# A nanobody against a molybdopterin synthase sulfur carrier subunit

The starting design is a 119-residue nanobody that meets its target, the sulfur carrier subunit of molybdopterin synthase from Planctomycetaceae, with both its loops and its framework. All structures and effects described here come from a predictive model, and real binding may differ.

Target: MPRLFIPPLLKPYCKGAAEAVVEGTTVREAVESLDEMYPGVKERLCPEGTLRAGLAVTVDQNVTPRGLSEKVTPESEIHFLPAIGGG

Starting nanobody: QVKLQESGGGLVQPGGSLRLSCASSVPLSSLSIMGWYRQAPGKQRELVAGIDDDGGTYYADSVKGRFTISRDDAKNTVFLQMNSLTTEDTAVYYCNAVTNVDGVLQLYWGQGTQVTVSS

Computed backbone of the complex, before any changes:
């Protein structure tokens, strides 16, 4: 199962947890799995279905232009990092 | 490992009531949150209700005022009281639970119980 590392903006809504063992084959599905743990976190991370402005997603330390559509495997590690110049 | 077992589903007429139970193999105090989701045929699984370890509750708008989630720590069981049922409530109802061990979240699902609201 992929591991999703919880970004600081979500930690107050996940009772300070650092990471989650999630399900899914894309970054989007992994975020939906986290939302099934703490309802509301998907909208905070992906308002209106797109990644929050000022964030970038990495899968196994690679920034991807596919963002939420990037594929993941059970060994994947997903991070959300501040984007340069973003907000 | 957390094992969850739902019970209490069945066939009920519109306007009727059912009470679902979700028994946990571990004390509820070791769980950060427990909840109920449902999935109707051809639809995505959706939130129904949840209860956290501080006793805070939340509900989907579609069930507010009709459904009540509660917990009995002595029985390691979470309940969903469903009143004023309509055909739109027909679904498989799944219990879930979240653990938080050293800052790592993990989600567990029950196998589901069928609720059918029909004349």
């Amino acid at each position: 199962m992929p591991r999703l590392f919880i970004p600081p903006l979500l930690k107050p809504y996940c009772k300070g947890a650092a990471e989650a063992v999630v399900e899914g084959t894309t970054v989007r599905e992994a975020v939906e799995s986290l939302d099934e743990m703490y309802p509301g976190v998907k909208e905070r991370l992906c308002p209106e279905g797109t990644l929050r402005a000022g964030l970038a997603v990495t899968v196994d330390q690679n920034v991807t232009p596919r963002g939420l559509s990037e594929k993941v495997t059970p060994e994947s590690e997903i991070h959300f990092l501040p984007a340069i110049g973003g907000g | 490992q957390v094992k969850l077992q739902e019970s209490g589903g069945g066939l009920v007429q519109p306007g009727g009531s059912l009470r679902l139970s979700c028994a946990s193999s571990v004390p509820l105090s070791s769980l950060s949150i427990m909840g109920w989701y449902r999935q109707a045929p051809g639809k995505q699984r959706e939130l129904v209700a949840g209860i956290d370890d501080d006793g805070g509750t939340y509900y989907a708008d579609s069930v507010k005022g009709r459904f009540t989630i509660s917990r009995d720590d002595a029985k390691n069981t979470v309940f969903l009281q469903m009143n004023s049922l309509t055909t739109e409530d027909t679904a498989v109802y799944y219990c879930n639970a979240v653990t938080n061990v050293d800052g790592v979240l993990q989600l567990y699902w029950g196998q589901g119980t069928q609720v059918t609201v029909s004349s």

Numbering runs sequentially along each chain rather than by an antibody scheme. In CDR3, G103 and L105 make backbone hydrogen bonds to the target's A18, E19 and V21, while V98 and L107 rest on target M37 at the end of a helix. Framework residues Y37, R45 and W109, with CDR3's N96, gather around target E36. Nearby, the binder's L47 and Y58 cover target P39, and its D53 and D54 form salt bridges with target K15.

Each mutant is built on the best design so far, the reference, and compared with it.

## Between the target's strand and helix

The first substitution is L105→I. Besides its backbone bonds, this leucine nestles against target A17, A20, M37 and Y38. Computed binding drops sharply, and the model cannot place the mutant reliably. Isoleucine is just as hydrophobic but branches next to the backbone, so the site probably selects for shape.

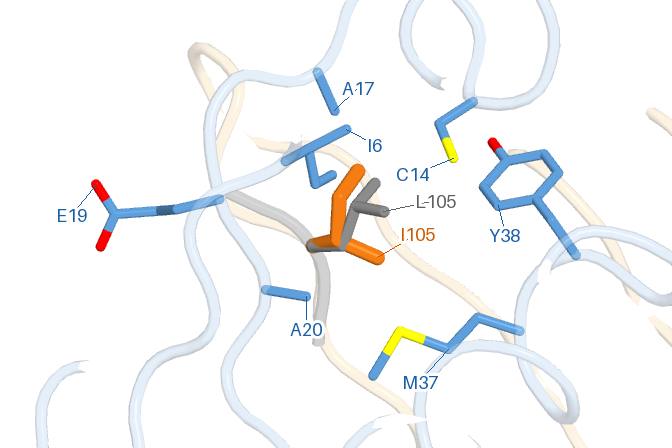
L105→I overlaid on the reference pose near target A17, A20, M37 and Y38, with the old side chain gray, the new one orange and target residues blue. These views use one predicted model apiece and draw its polar contacts as dashes; some don't hold up in repeat predictions, and the text doesn't count them.

S32→L enlarges a CDR1 serine that only grazes target Y38. The mutant is expected to be a much weaker binder and has no dependable pose. There may be too little room for leucine here, though so faint a contact says little about the cause.

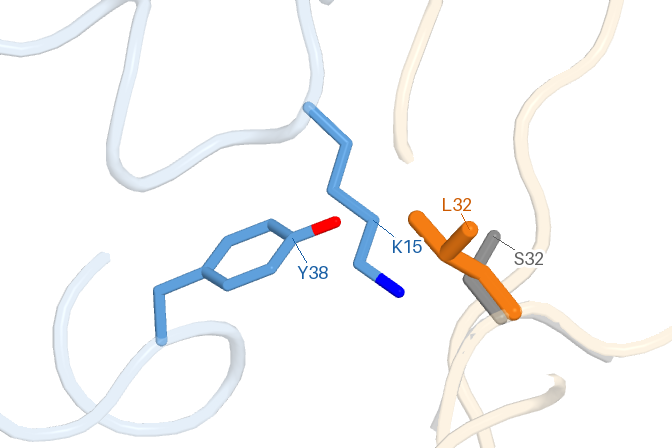
S32→L beside target K15 and Y38.

L105→K puts a charged side chain in place of the leucine lying among target A17, A20, M37 and Y38. Predicted binding is greatly reduced, and no clear binding mode emerges. Burying an amine in these largely nonpolar surroundings is likely to be costly.

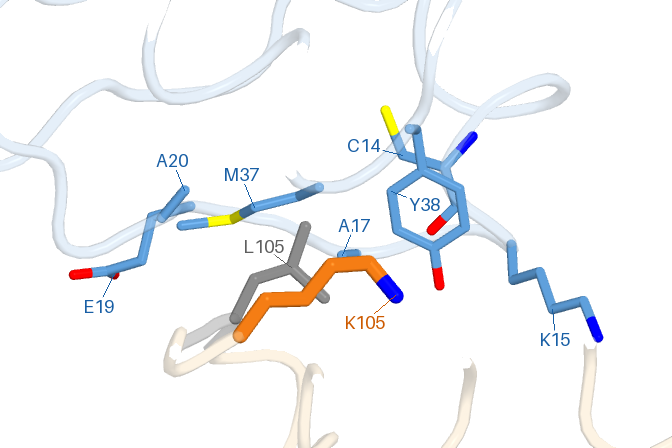
L105→K overlaid on the reference pose, with target A17, A20, M37 and Y38.

## CDR3 along the target strand

Q106→H replaces a glutamine that just brushes target M37. Computed binding goes up, and this mutant becomes the reference. The histidine lies against target V21, and its flat ring plausibly adds side-chain packing to a strand already held through its backbone.

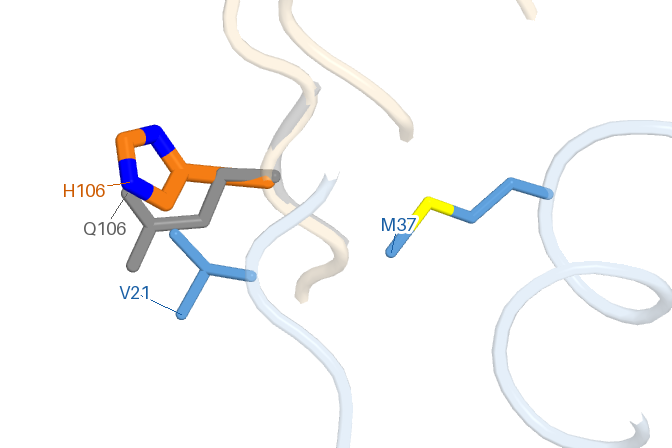
Q106→H with target V21 and M37.

H106→I then swaps that ring on target V21 for an aliphatic group. The mutant is predicted to bind worse, so histidine stays. Isoleucine reaches V21 too, so the contact alone does not explain the difference. A partly polar ring may better suit the edge of the interface.

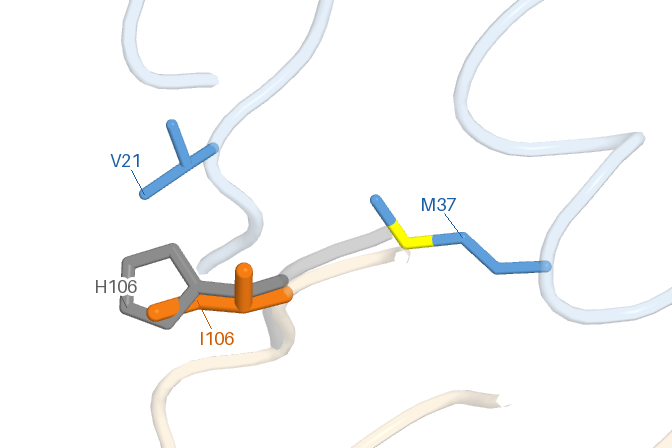
H106→I with target V21 and M37.

Y58→M/H106→P changes the CDR2 tyrosine on target P39 and the histidine on target V21. Predicted binding falls steeply, leaving the complex poorly defined. Either could be responsible: aromatic rings stack well on proline, and a proline in CDR3 could distort the backbone beside the bonds made by L105.

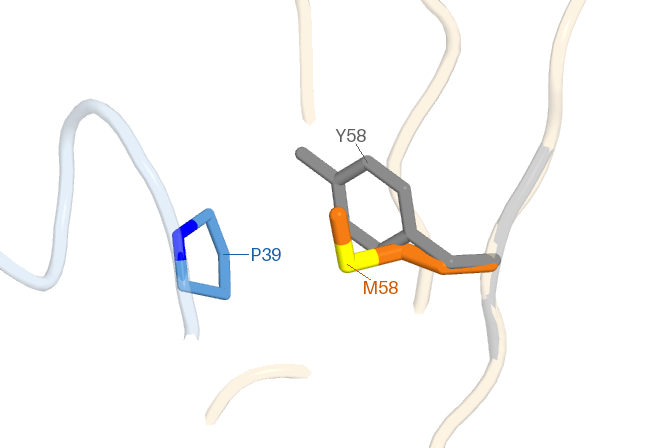
Y58→M overlaid on the reference pose at target P39.

V104→N makes a polar residue of the valine resting on target E19. This is expected to be a far weaker binder, with no trustworthy placement. Valine favors an extended backbone more than asparagine does, so it may help its neighbors pair with the target strand.

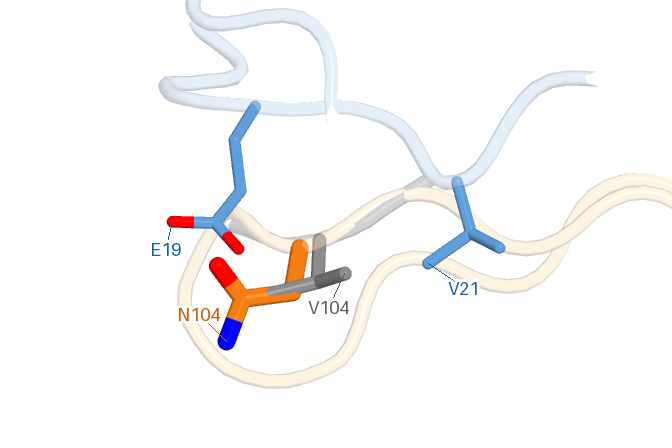
V104→N next to target E19 and V21.

## Both flanks of CDR3 and the neighboring CDR1

N100→L/L107→V alters an asparagine in marginal contact with target K15 and A17, and a leucine lying on target E36 and M37. Computed binding goes down heavily, and the pose becomes uncertain. Valine may fall short of the helix, or leucine may be unwelcome at 100; the pair cannot tell us which.

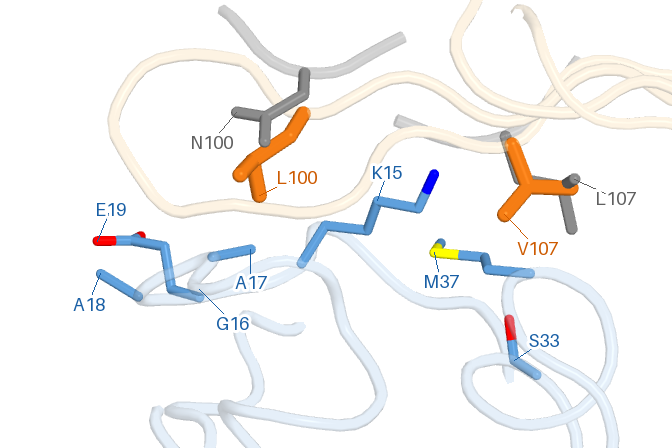
N100→L/L107→V overlaid on the reference pose, with target K15, A17 and M37.

In I33→M/L105→F, the CDR1 isoleucine skims target M37 and Y38, while the leucine contacts both of those plus target A17 and A20. The mutant is predicted to bind much worse and does not settle into a credible pose. Phenylalanine may be too bulky for the leucine's niche, although the methionine could contribute.

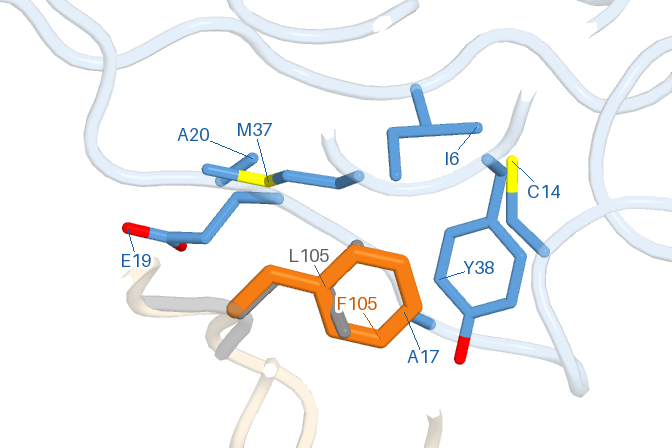
L105→F among target A17, A20, M37 and Y38.

G103→F/V104→F places rings at the glycine that hydrogen-bonds to target A18 and E19 and at the valine on E19. Predicted binding is severely reduced, with no reliable arrangement of the chains. Two large neighbors could crowd the strand pairing, and the loop may need glycine's backbone freedom.

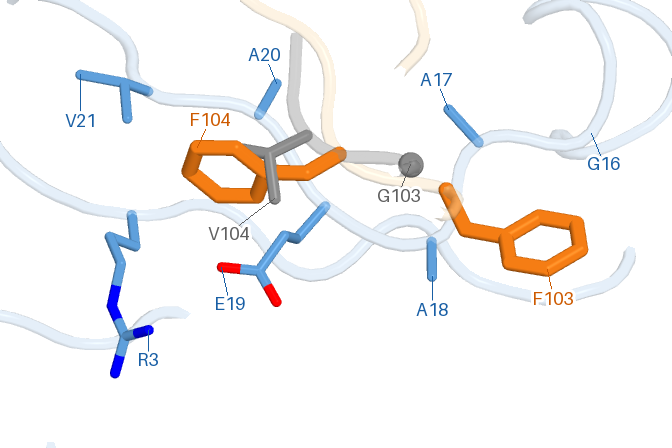
G103→F/V104→F along target A18, E19, A20 and V21.

## Around target K15 and A17

N100→M changes only the asparagine at the fringe of target K15 and A17. Computed binding goes down markedly. Yet the methionine packs against both residues, so closer contact is no guarantee of a better design. A short polar side chain may be needed to shape the loop or to stay solvated beside the lysine.

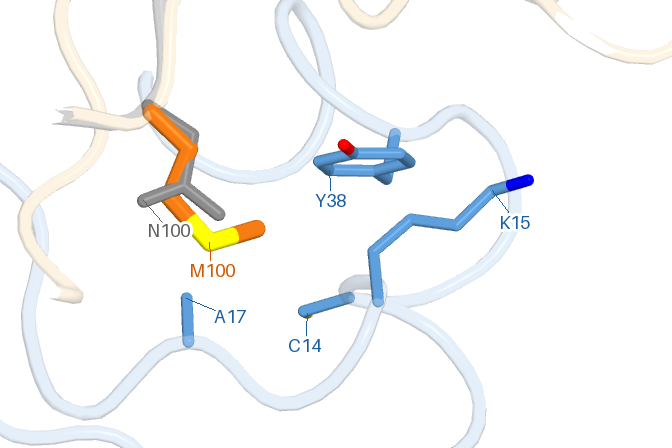
N100→M with target C14, K15, A17 and Y38.

N96→H/N100→F replaces that same asparagine and the one hydrogen-bonded to the backbone of target E36. The expected result is a much weaker binder. H96 loses the bond and hardly reaches E36, while F100 presses on target K15 and A17 much as methionine does. Both changes could plausibly hurt.

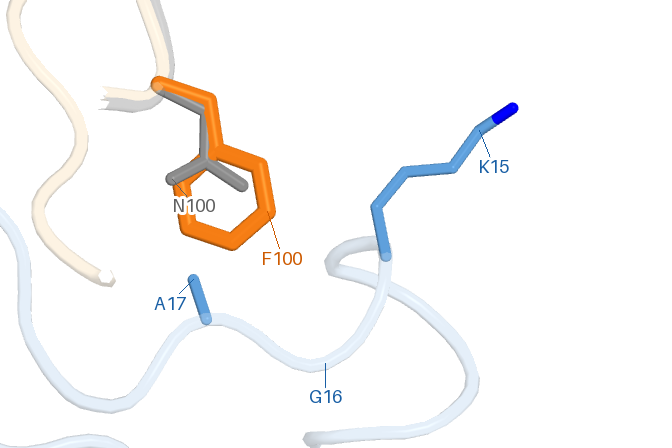
N100→F with target K15, G16 and A17.

I33→V/N100→D trims the isoleucine that skims target M37 and Y38 and adds a charge at the asparagine near target K15 and A17. Predicted binding is improved, and both substitutions enter the reference. V33 now sits against target Y38, while D100 remains in only light contact with K15 and A17. A neater fit or a longer-range attraction to the lysine could account for the gain, but neither substitution is tested alone.

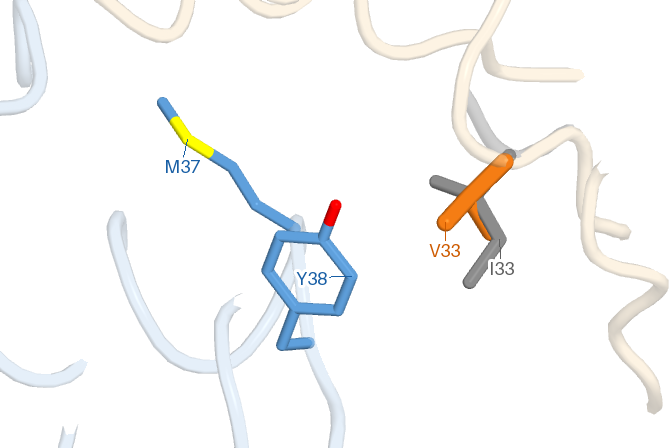
I33→V with target M37 and Y38.

## The CDR3 hairpin

V104→N/H106→F changes the residues resting on target E19 and V21, respectively. The mutant is predicted to bind far worse, and its position on the target is unresolved. Since V104→N is already damaging alone in the previous reference, this says little about phenylalanine at 106.

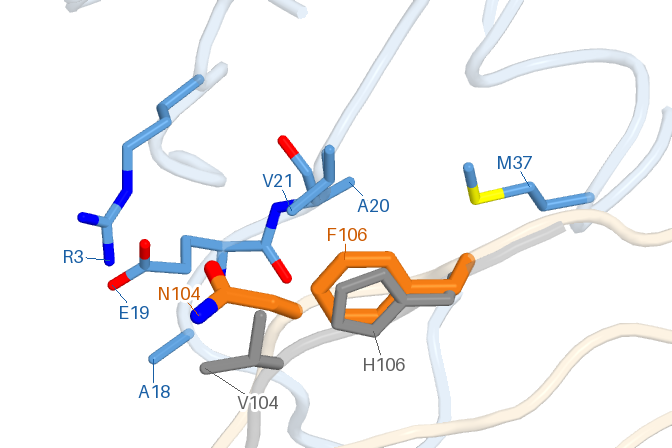
V104→N/H106→F overlaid on the reference pose, with target E19, V21 and M37.

D100→N/G103→M restores the asparagine at the edge of target K15 and A17 and gives a side chain to the glycine bonded to target A18 and E19. Computed binding declines steeply. M103 nevertheless keeps those backbone bonds and packs on target A17 and A18, N100 lightly touches target C14, K15 and A17, and binder S32 gains a hydrogen bond to target Y38. These contacts do not explain the loss, which might reflect loop strain or the missing charge.

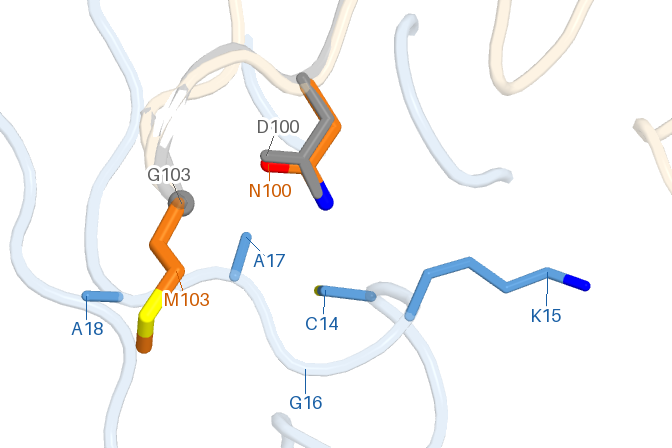
D100→N/G103→M with target C14, K15, A17 and A18.

L105→F/L107→R replaces the leucine among target A17, A20, M37 and Y38 and the leucine on target E36 and M37. Predicted binding is strongly reduced, and the model finds no convincing pose. Arginine could in principle pair with E36, but both leucines that cover M37 are changed at once, and their effects cannot be separated.

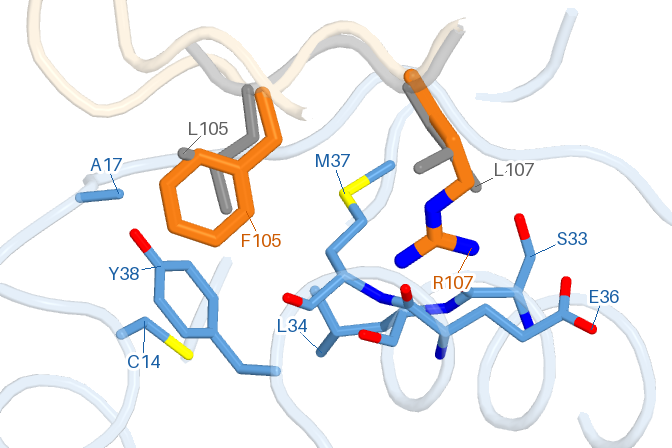
L105→F/L107→R overlaid on the reference pose, with target A17, E36, M37 and Y38.

## What the target favors

The best design carries I33→V/N100→D/Q106→H and is predicted to bind much better than the start. Its confidently modelled interface keeps the original contacts and includes a further salt bridge, from binder D52 to target K15.

Best design: QVKLQESGGGLVQPGGSLRLSCASSVPLSSLSVMGWYRQAPGKQRELVAGIDDDGGTYYADSVKGRFTISRDDAKNTVFLQMNSLTTEDTAVYYCNAVTDVDGVLHLYWGQGTQVTVSS

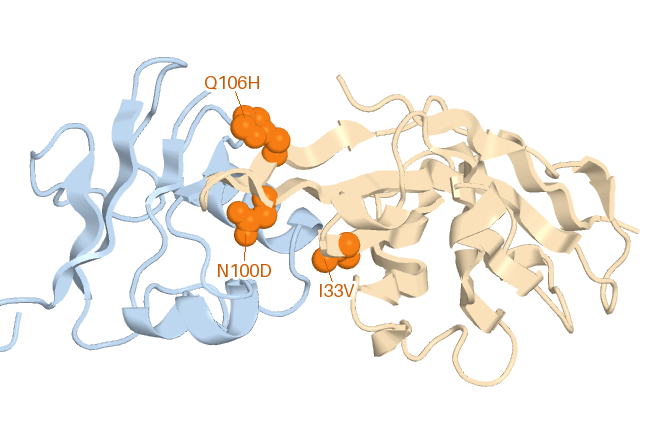
The whole complex, with the target pale blue, the binder pale orange and the side chains that differ from the start as orange spheres.

The predictions favor a CDR3 that pairs backbone to backbone with target A18, E19 and V21. They prefer leucine at binder position 105, where both isoleucine and lysine do poorly, valine over asparagine at 104, and histidine at 106 against target V21. Valine at 33 and aspartate at 100 are favored as a pair. G103, L107, N96 and Y58 seem worth keeping, though each is changed only in combination.

The modelled interface also uses the binder's acidic D52, D53 and D54 at target K15, its Y37, R45 and W109 around target E36, and its V98 and L47 on target M37 and P39, none of which is varied here. The predictions argue against large hydrophobic side chains at binder positions 32 and 100, and against judging a substitution by how much more of the target it touches.